# A helical minibinder against a Methanothrix Fic/DOC protein

The binder covers a mostly helical surface of a Fic/DOC family protein from an unclassified Methanothrix. Methionine, isoleucine and phenylalanine side chains lie in the middle of this surface, with arginines and a few acidic residues around them. Every structure and every verdict on binding here comes from computation, not experiment.

The target sequence, which may be one domain of the protein: MEKLTEEKVTQIHDFLIAEMGGNPGIRDRATLYFLVEAINHEKDLFRKAAYALFLADRHPFWDGQKRTAFALADFILRENSYRFNRDDRTEIMRVIIRIAEYRCPEGEVIDAIAEWIKKKALMLE

The starting binder, with 65 residues and three helices: MSRPDRDDEMIEAIRRRVLAKRAAGIPPSELTREEREIAALYVMAEAQNGGLNEEAAILFAYLRQ

Predicted complex (target, then binder):
């Protein structure tokens, strides 16, 4: 699997803004860089996806953080033969909103998110 | 990391408010950031398994105006 790039994350973000509205642009390029590096460093799939969801907390863009976090986590899971379950839609949204609004120590948050993803992700057949 | 059912009620209330604004002919550019984000998240979460239910399809069409 190829390494994730800032360009790829930005493409996902820009696509979602174009499709569903919002304000474009990177707010904090350093934050974006370190988030991409954290994702690439993780060997565990569910921790990689957890760092992707953590984008919602870090706010590297001016707008569309939650959409981008979800799409990126979904992209990572699907590249590794997993997906979120639509039946868990409300819980998925709740978790992403909590990540965006609640300030926690990063280490504890990533472990908790990864455990939750592992329980909720479905393997593609 | 879960919060109480209040968040579920908030998500539902926002989704319903966006649908009401659509029905009233309010352009999507007048949605608040929160309204747009929640509606967009709903559309994306519903699309996980290949299709949009009717409500999600309506929201998607509205948001992309």
């Amino acid at each position: 699997m190829e390494k994730l790039t800032e360009e790829k994350v930005t493409q996902i973000h820009d696509f979602l803004i174009a499709e569903m509205g919002g304000n474009p642009g990177i707010r904090d390029r350093a934050t974006l860089y370190f988030l991409v590096e954290a994702i690439n460093h993780e060997k565990d799939l569910f921790r990689k996806a957890a760092y992707a969801l953590f984008l919602a907390d870090r706010h590297p863009f001016w707008d569309g953080q939650k959409r981008t976090a979800f799409a990126l986590a979904d992209f990572i899971l699907r590249e590794n033969s997993y997906r979120f379950n639509r039946d868990d839609r409300t819980e998925i949204m709740r978790v992403i909103i909590r990540i965006a609004e609640y300030r926690c120590p990063e280490g504890e948050v990533i472990d908790a998110i990864a455990e939750w993803i592992k329980k909720k992700a479905l393997m593609l057949e | 990391m879960s919060r109480p059912d209040r968040d579920d009620e908030m998500i539902e209330a926002i989704r319903r408010r966006v649908l009401a604004k659509r029905a009233a002919g309010i352009p999507p550019s007048e949605l608040t950031r929160e309204e747009r984000e929640i509606a967009a998240l709903y559309v994306m979460a519903e699309a996980q398994n290949g299709g949009l239910n009717e409500e999600a399809a309506i929201l998607f069409a509205y948001l992309r105006q």

Each step mutates the binder and compares the result with the parent, the best design up to that point.

## Helix 2 and its flanks

Step 1 changes Arg36 to Ser, Leu41 to Ser and Arg64 to His. Arg36 hydrogen-bonds to the backbone of target Met20, Leu41 rests on target Lys66, Phe70, Met93 and Ile96, and Arg64 pairs with target Glu19. The variant scores far below the parent, and no reliable binding arrangement emerges. Stripping away central packing and polar anchors together is probably too much, though the blame cannot be divided.

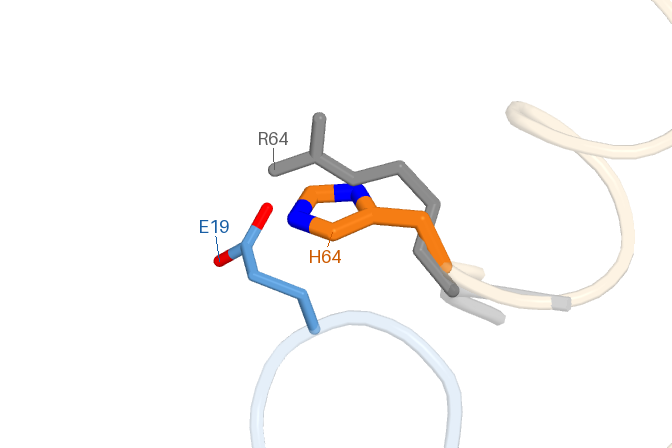
Arg64 to His near target Glu19, with the variant overlaid on the parent's pose; in the close-ups, old side chains are gray, new ones orange and target residues blue. Dashes in these pictures mark polar contacts in a single prediction; the text goes by what most predictions agree on, which may be fewer bonds.

Step 2 changes Ile38 to Pro, at a helix 2 position that lies against target Ile97. The mutation is predicted to be very harmful. Proline only grazes target Met93, and binder Met10 and Ile11 lose packing too. Lacking a backbone amide hydrogen, proline may distort the helix and unsettle its neighbors.

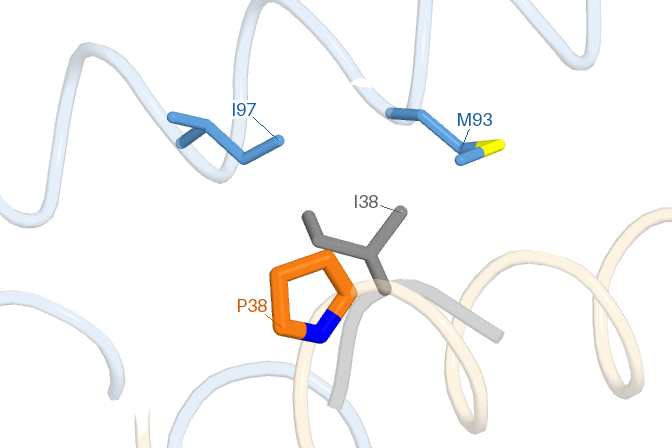
Ile38 to Pro, with target Met93 and Ile97.

Step 3 changes Arg3 to Lys and Ala45 to Leu. Arg3, in helix 1, sits near the like-charged target Arg98, while Ala45 touches target Arg89. This design is predicted to bind more tightly and becomes the parent. Leu45 reaches target Phe70, Ile92 and Met93, whereas Lys3 hardly meets Arg98. Filling hydrophobic space that alanine leaves empty is the likelier explanation, although neither mutation is tried alone.

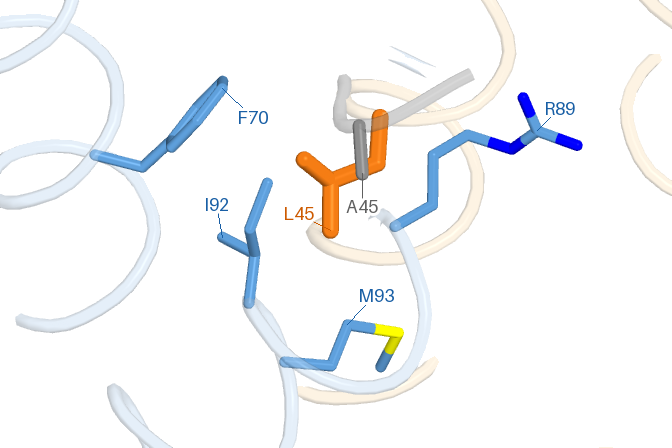
Ala45 to Leu, with target Phe70, Arg89, Ile92 and Met93.

## The amino terminus and the middle of the interface

Step 4 changes Pro4 to Val near the start of helix 1, where proline leans on target Arg94. The mutation is predicted to be harmless but brings no gain, so the parent stays. Valine makes the same contact, suggesting that the proline ring is not essential.

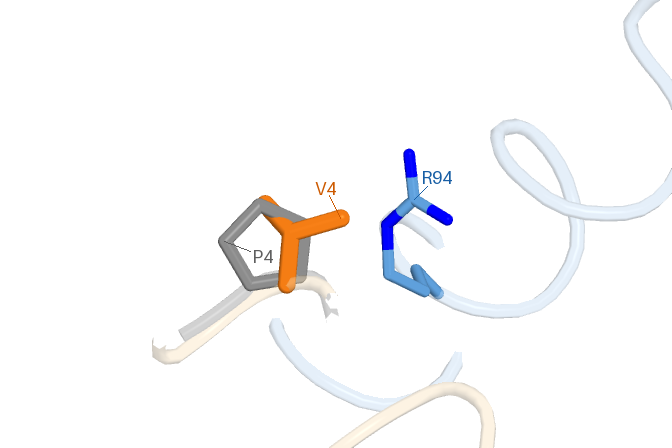
Pro4 to Val, beside target Arg94.

Step 5 changes Pro4 to Trp and Leu63 to Trp. Pro4 touches target Arg94, and Leu63, in helix 3, touches target Met20. The pair is expected to hurt badly. Trp4 spreads across target Arg94, Val95 and Arg98, and Trp63 hydrogen-bonds to the Met20 backbone. However, binder Arg36 and Glu37 lose hydrogen bonds to the target backbone, so the bulky rings may be displacing helix 2.

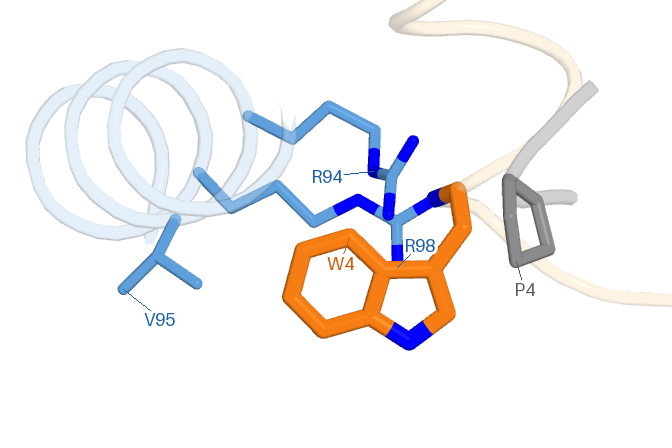
Pro4 to Trp, with target Arg94, Val95 and Arg98.

Step 6 changes Leu41 to Arg, in the middle of helix 2, where leucine nestles among target Phe70, Met93 and Ile96. The variant scores far below the parent and cannot be placed on the target with confidence. Burying a charge among nonpolar groups is probably costly. With the serine in step 1, this suggests that position 41 needs a hydrophobic side chain.

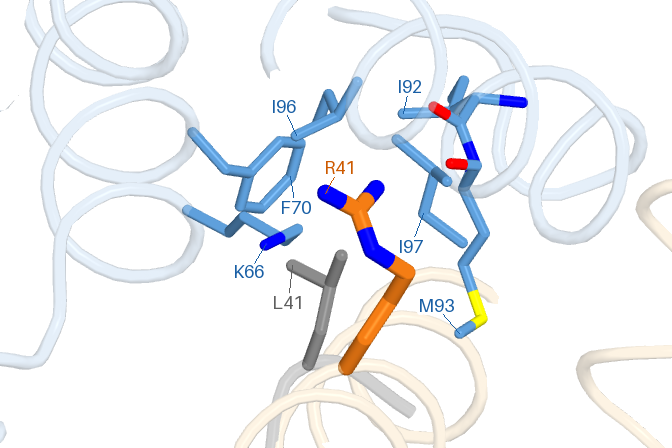
Leu41 to Arg, overlaid on the parent's pose, with target Lys66, Phe70, Ile92, Met93, Ile96 and Ile97.

Step 7 changes Asp7 to Trp, Met44 to Leu and Asn49 to Asp. Asp7 forms a salt bridge with target Arg98, Met44 contacts target Leu16, Met20, Arg67, Phe70 and Ala71, and Asn49 touches target Arg86 from a loop. The variant scores level with the parent and is not kept. Trp7 trades the bridge for packing on target Arg94, Ile97, Arg98 and Glu101. Leu44 no longer reaches Met20 or Ala71, and Asp49 stays on Arg86. Gains and losses may cancel.

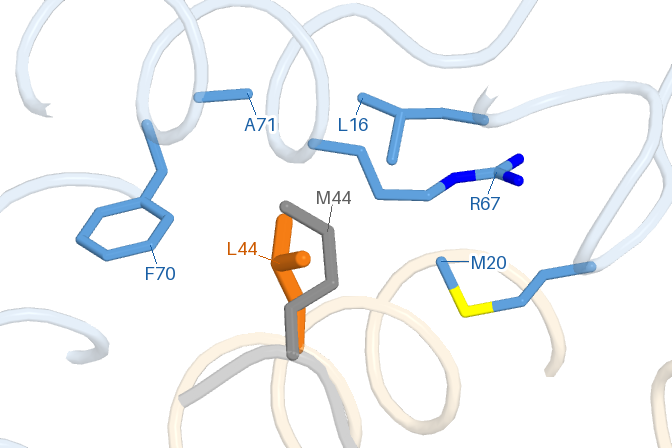
Met44 to Leu, with target Leu16, Met20, Arg67, Phe70 and Ala71.

Step 8 changes Glu37 to Leu, Ala40 to Thr and Tyr42 to Asn, all in helix 2. Glu37 pairs with target Arg67 and hydrogen-bonds to the backbone of target Gln65. Ala40 touches target Met20 and Arg67, and Tyr42 covers target Met93. The design is predicted to bind much more weakly. Leu37 merely rests on target Lys66, Thr40 keeps alanine's partners, and Asn42 scarcely reaches the surface. Losing the carboxylate is a plausible cause, but so is losing the aromatic ring.

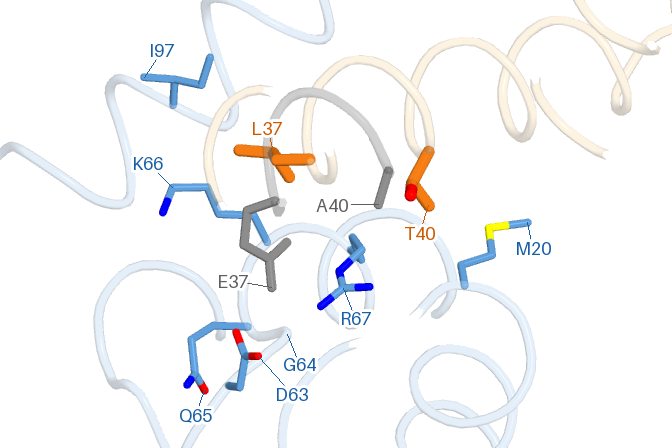
Glu37 to Leu and Ala40 to Thr, with target Met20, the Asp63 to Arg67 segment and Ile97.

Step 9 changes Lys3 to Ile, Arg33 to Lys and Leu63 to Ile. Lys3 brushes target Arg98, Arg33 pairs with target Asp63, and binder Leu63 lies on target Met20. The variant scores below the parent. Ile3 settles on target Glu91 and Arg94, and the other new residues retain their partners. Binder Met10 and Val43 lose packing, but the contacts offer no clear explanation.

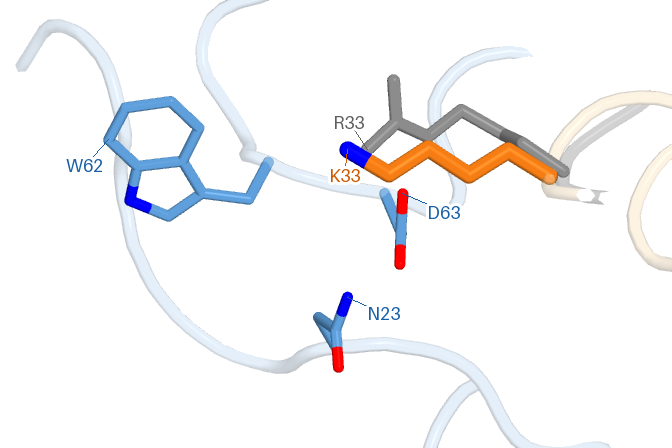
Arg33 to Lys, with target Asn23, Trp62 and Asp63.

## The carboxyl end of helix 2

Step 10 changes Glu46 to Tyr, where glutamate forms a salt bridge with target Arg89. The mutation is expected neither to help nor to hurt. Tyrosine still lies along Arg89 and adds a hydrogen bond to target Thr90, which may offset the lost charge pair.

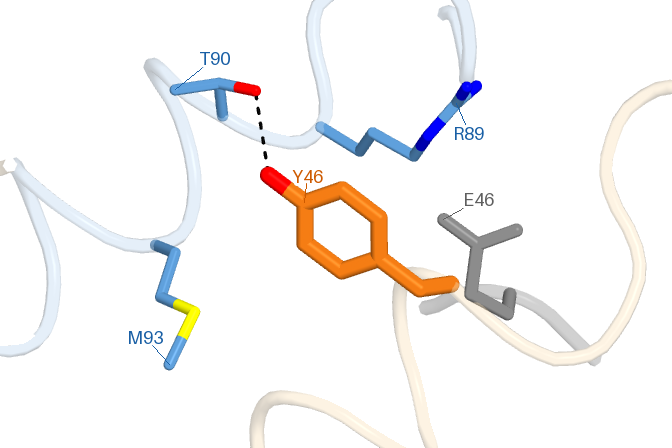
Glu46 to Tyr, with target Arg89, Thr90 and Met93.

Step 11 changes Glu46 to Arg, reversing the charge that faces target Arg89. This too is predicted to be harmless, and the parent keeps its glutamate. Arg46 packs against Arg89 despite their like charges and hydrogen-bonds to target Thr90. Together, the two substitutions suggest that this salt bridge is replaceable.

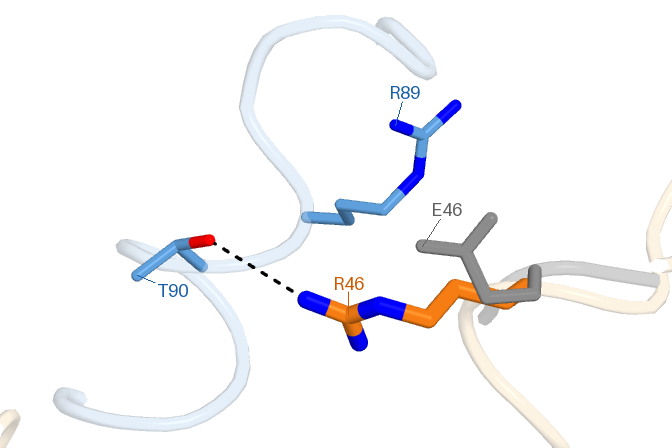
Glu46 to Arg, with target Arg89 and Thr90.

Step 12 changes Glu12 to Arg, Gln48 to Arg and Phe60 to His. Glu12 has no lasting target contact, Gln48 touches target Phe70, and Phe60 rests on target Met20. The variant scores about even with the parent and is set aside. Arg12 stays clear of the target, while His60 exchanges packing for a hydrogen bond to target Glu19. Arg48 pairs with target Asp74 but also approaches target Arg78, so attraction and repulsion may balance.

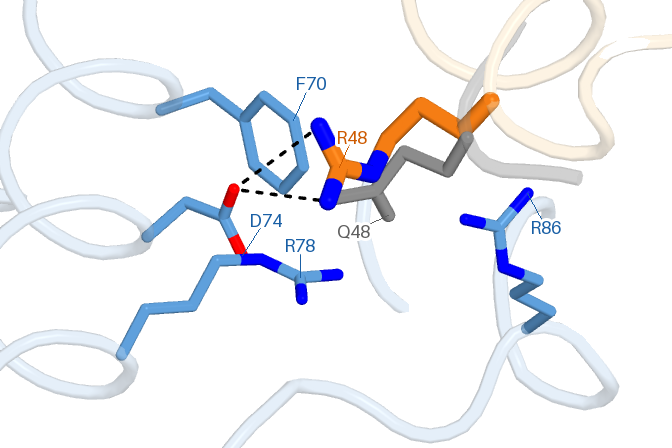
Gln48 to Arg, with target Phe70, Asp74, Arg78 and Arg86.

## Helix 1 and the charged rim

Step 13 changes Pro4 to Asp, again at the position resting on target Arg94. The mutation is predicted to be helpful and is carried forward. Aspartate preserves the packing and forms salt bridges with target Arg94 and Arg98. Because it is the only mutation, the credit is its own, and since valine made no difference, charge is the likely reason.

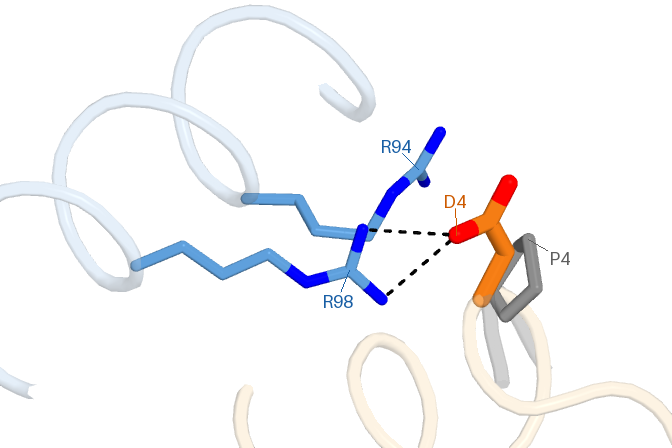
Pro4 to Asp, with target Arg94 and Arg98.

Step 14 changes Ile11 to Asp and Gly50 to Asp. Ile11 sits against target Met93, Arg94 and Ile97, while Gly50, in a loop, only skims target Arg86. The design is predicted to bind more weakly. Asp50 finds no stable partner. Asp11 pairs with Arg94, but the hydrophobic packing disappears and binder Asp4 loses its own bridge to that arginine. The added acid seems to compete for a partner already taken.

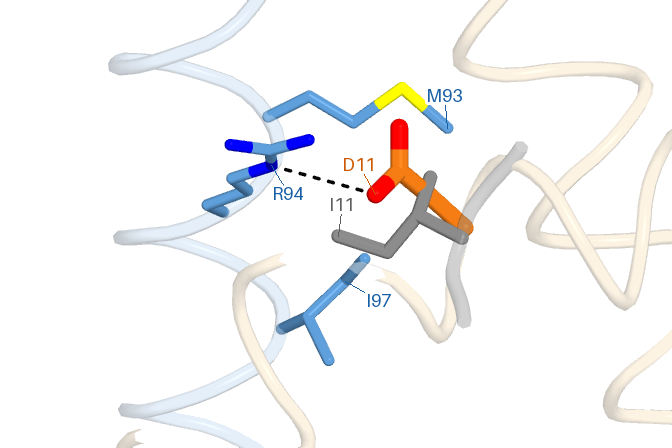
Ile11 to Asp, with target Met93, Arg94 and Ile97.

Step 15 changes Arg33 to Lys, Glu37 to Asp and Gln48 to Leu. Arg33 pairs with target Asp63. Glu37 pairs with target Arg67 and hydrogen-bonds to the nearby backbone, and Gln48 makes a backbone hydrogen bond with target Arg86. The variant scores above the parent and replaces it. Asp37 gives up the backbone bonds but forms salt bridges with both target Lys66 and Arg67. Leu48 packs on target Phe70 and Arg86, its backbone bonding to target Arg78, while Lys33 drifts almost out of contact. The new charge pairing or the nonpolar packing could account for the gain, but neither is isolated.

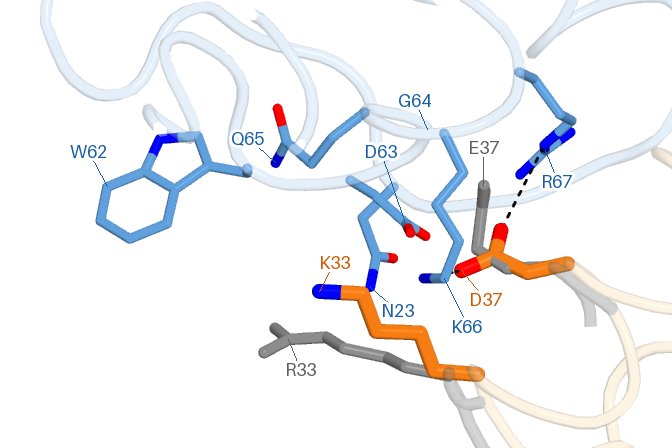
Glu37 to Asp and Arg33 to Lys, with target Asn23 and the Trp62 to Arg67 segment.

Step 16 changes Asp4 to Ala and Asp37 to Tyr. Asp4 bridges target Arg94 and Arg98, and Asp37 bridges target Lys66 and Arg67. The pair is predicted to be severely harmful. Ala4 still touches Arg94, and Tyr37 lies on Lys66 and target Ile97, but the salt bridges are gone. Packing apparently cannot replace charge pairing at both sites at once.

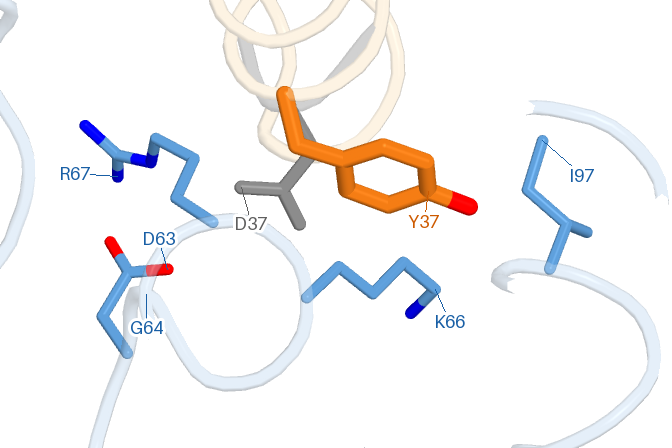
Asp37 to Tyr, with target Asp63, Gly64, Lys66, Arg67 and Ile97.

Step 17 changes Asp7 to Val and Arg64 to Tyr. Their current salt-bridge partners are target Arg98 and Glu19, respectively. The variant scores far below the parent. Val7 packs on target Arg94 and Ile97, Tyr64 rests on Glu19, and binder Arg36 loses its hydrogen bond to target Met20. The combined loss of polar contacts may be responsible. Charge at position 7 is unlikely to be the whole story, since the tryptophan variant in step 7 held level.

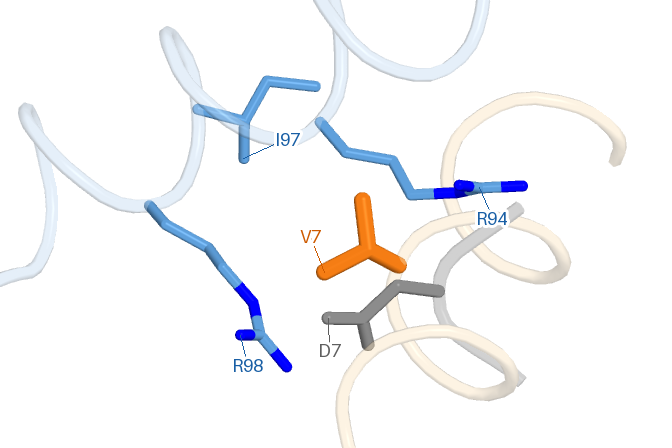
Asp7 to Val, with target Arg94, Ile97 and Arg98.

Step 18 changes Asp8 to Tyr and Asn49 to His. Asp8 touches target Thr90 and pairs with target Arg94, while Asn49 only brushes target Arg83 and Arg86. The mutations are expected to hurt greatly. Tyr8 keeps only the Thr90 contact, and His49 packs on Arg86 and hydrogen-bonds to target Arg89. The lost bridge is the more obvious suspect, though histidine may contribute.

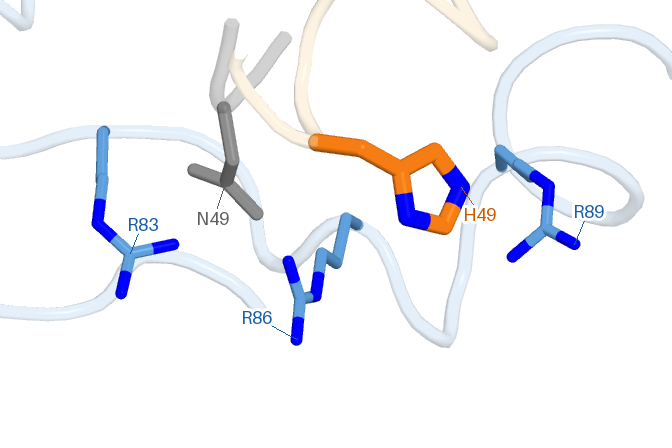
Asn49 to His, with target Arg83, Arg86 and Arg89.

## The complete interface

The best design comes from step 15. It carries Arg3 to Lys, Pro4 to Asp, Arg33 to Lys, Glu37 to Asp, Ala45 to Leu and Gln48 to Leu. It scores far above the starting binder, and its interface is predicted with confidence.

Its sequence: MSKDDRDDEMIEAIRRRVLAKRAAGIPPSELTKEERDIAALYVMLEALNGGLNEEAAILFAYLRQ

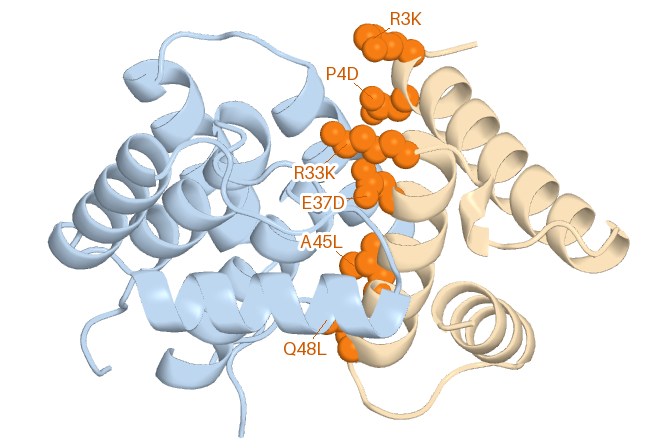
The final complex, with the target pale blue, the binder pale orange and the side chains that differ from the start shown as orange spheres.

The predictions favor a hydrophobic center on an unbroken helix 2. Binder Leu41, Met44, Leu45 and Leu48 cover the region around target Phe70 and Met93, while binder Ile11 and Ile38 lie against target Ile97. Around this center, they favor acids facing the target's basic residues: binder Asp4, Asp7 and Asp8 toward Arg94 and Arg98, and binder Asp37 toward Lys66 and Arg67. On the other flank, binder Arg36, Phe60, Leu63 and Arg64 meet target Glu19 and Met20, though their individual worth is untested. Binder position 46 accepts acidic, aromatic or basic side chains.

The predictions argue against proline at binder position 38 and charge at position 41. Less certainly, because other mutations came with them, they also disfavor an acid at 11, uncharged residues at 8 and 37, and tryptophans at both 4 and 63. On this surface, the favored designs add nonpolar packing in the center while keeping the surrounding lysine and arginines paired.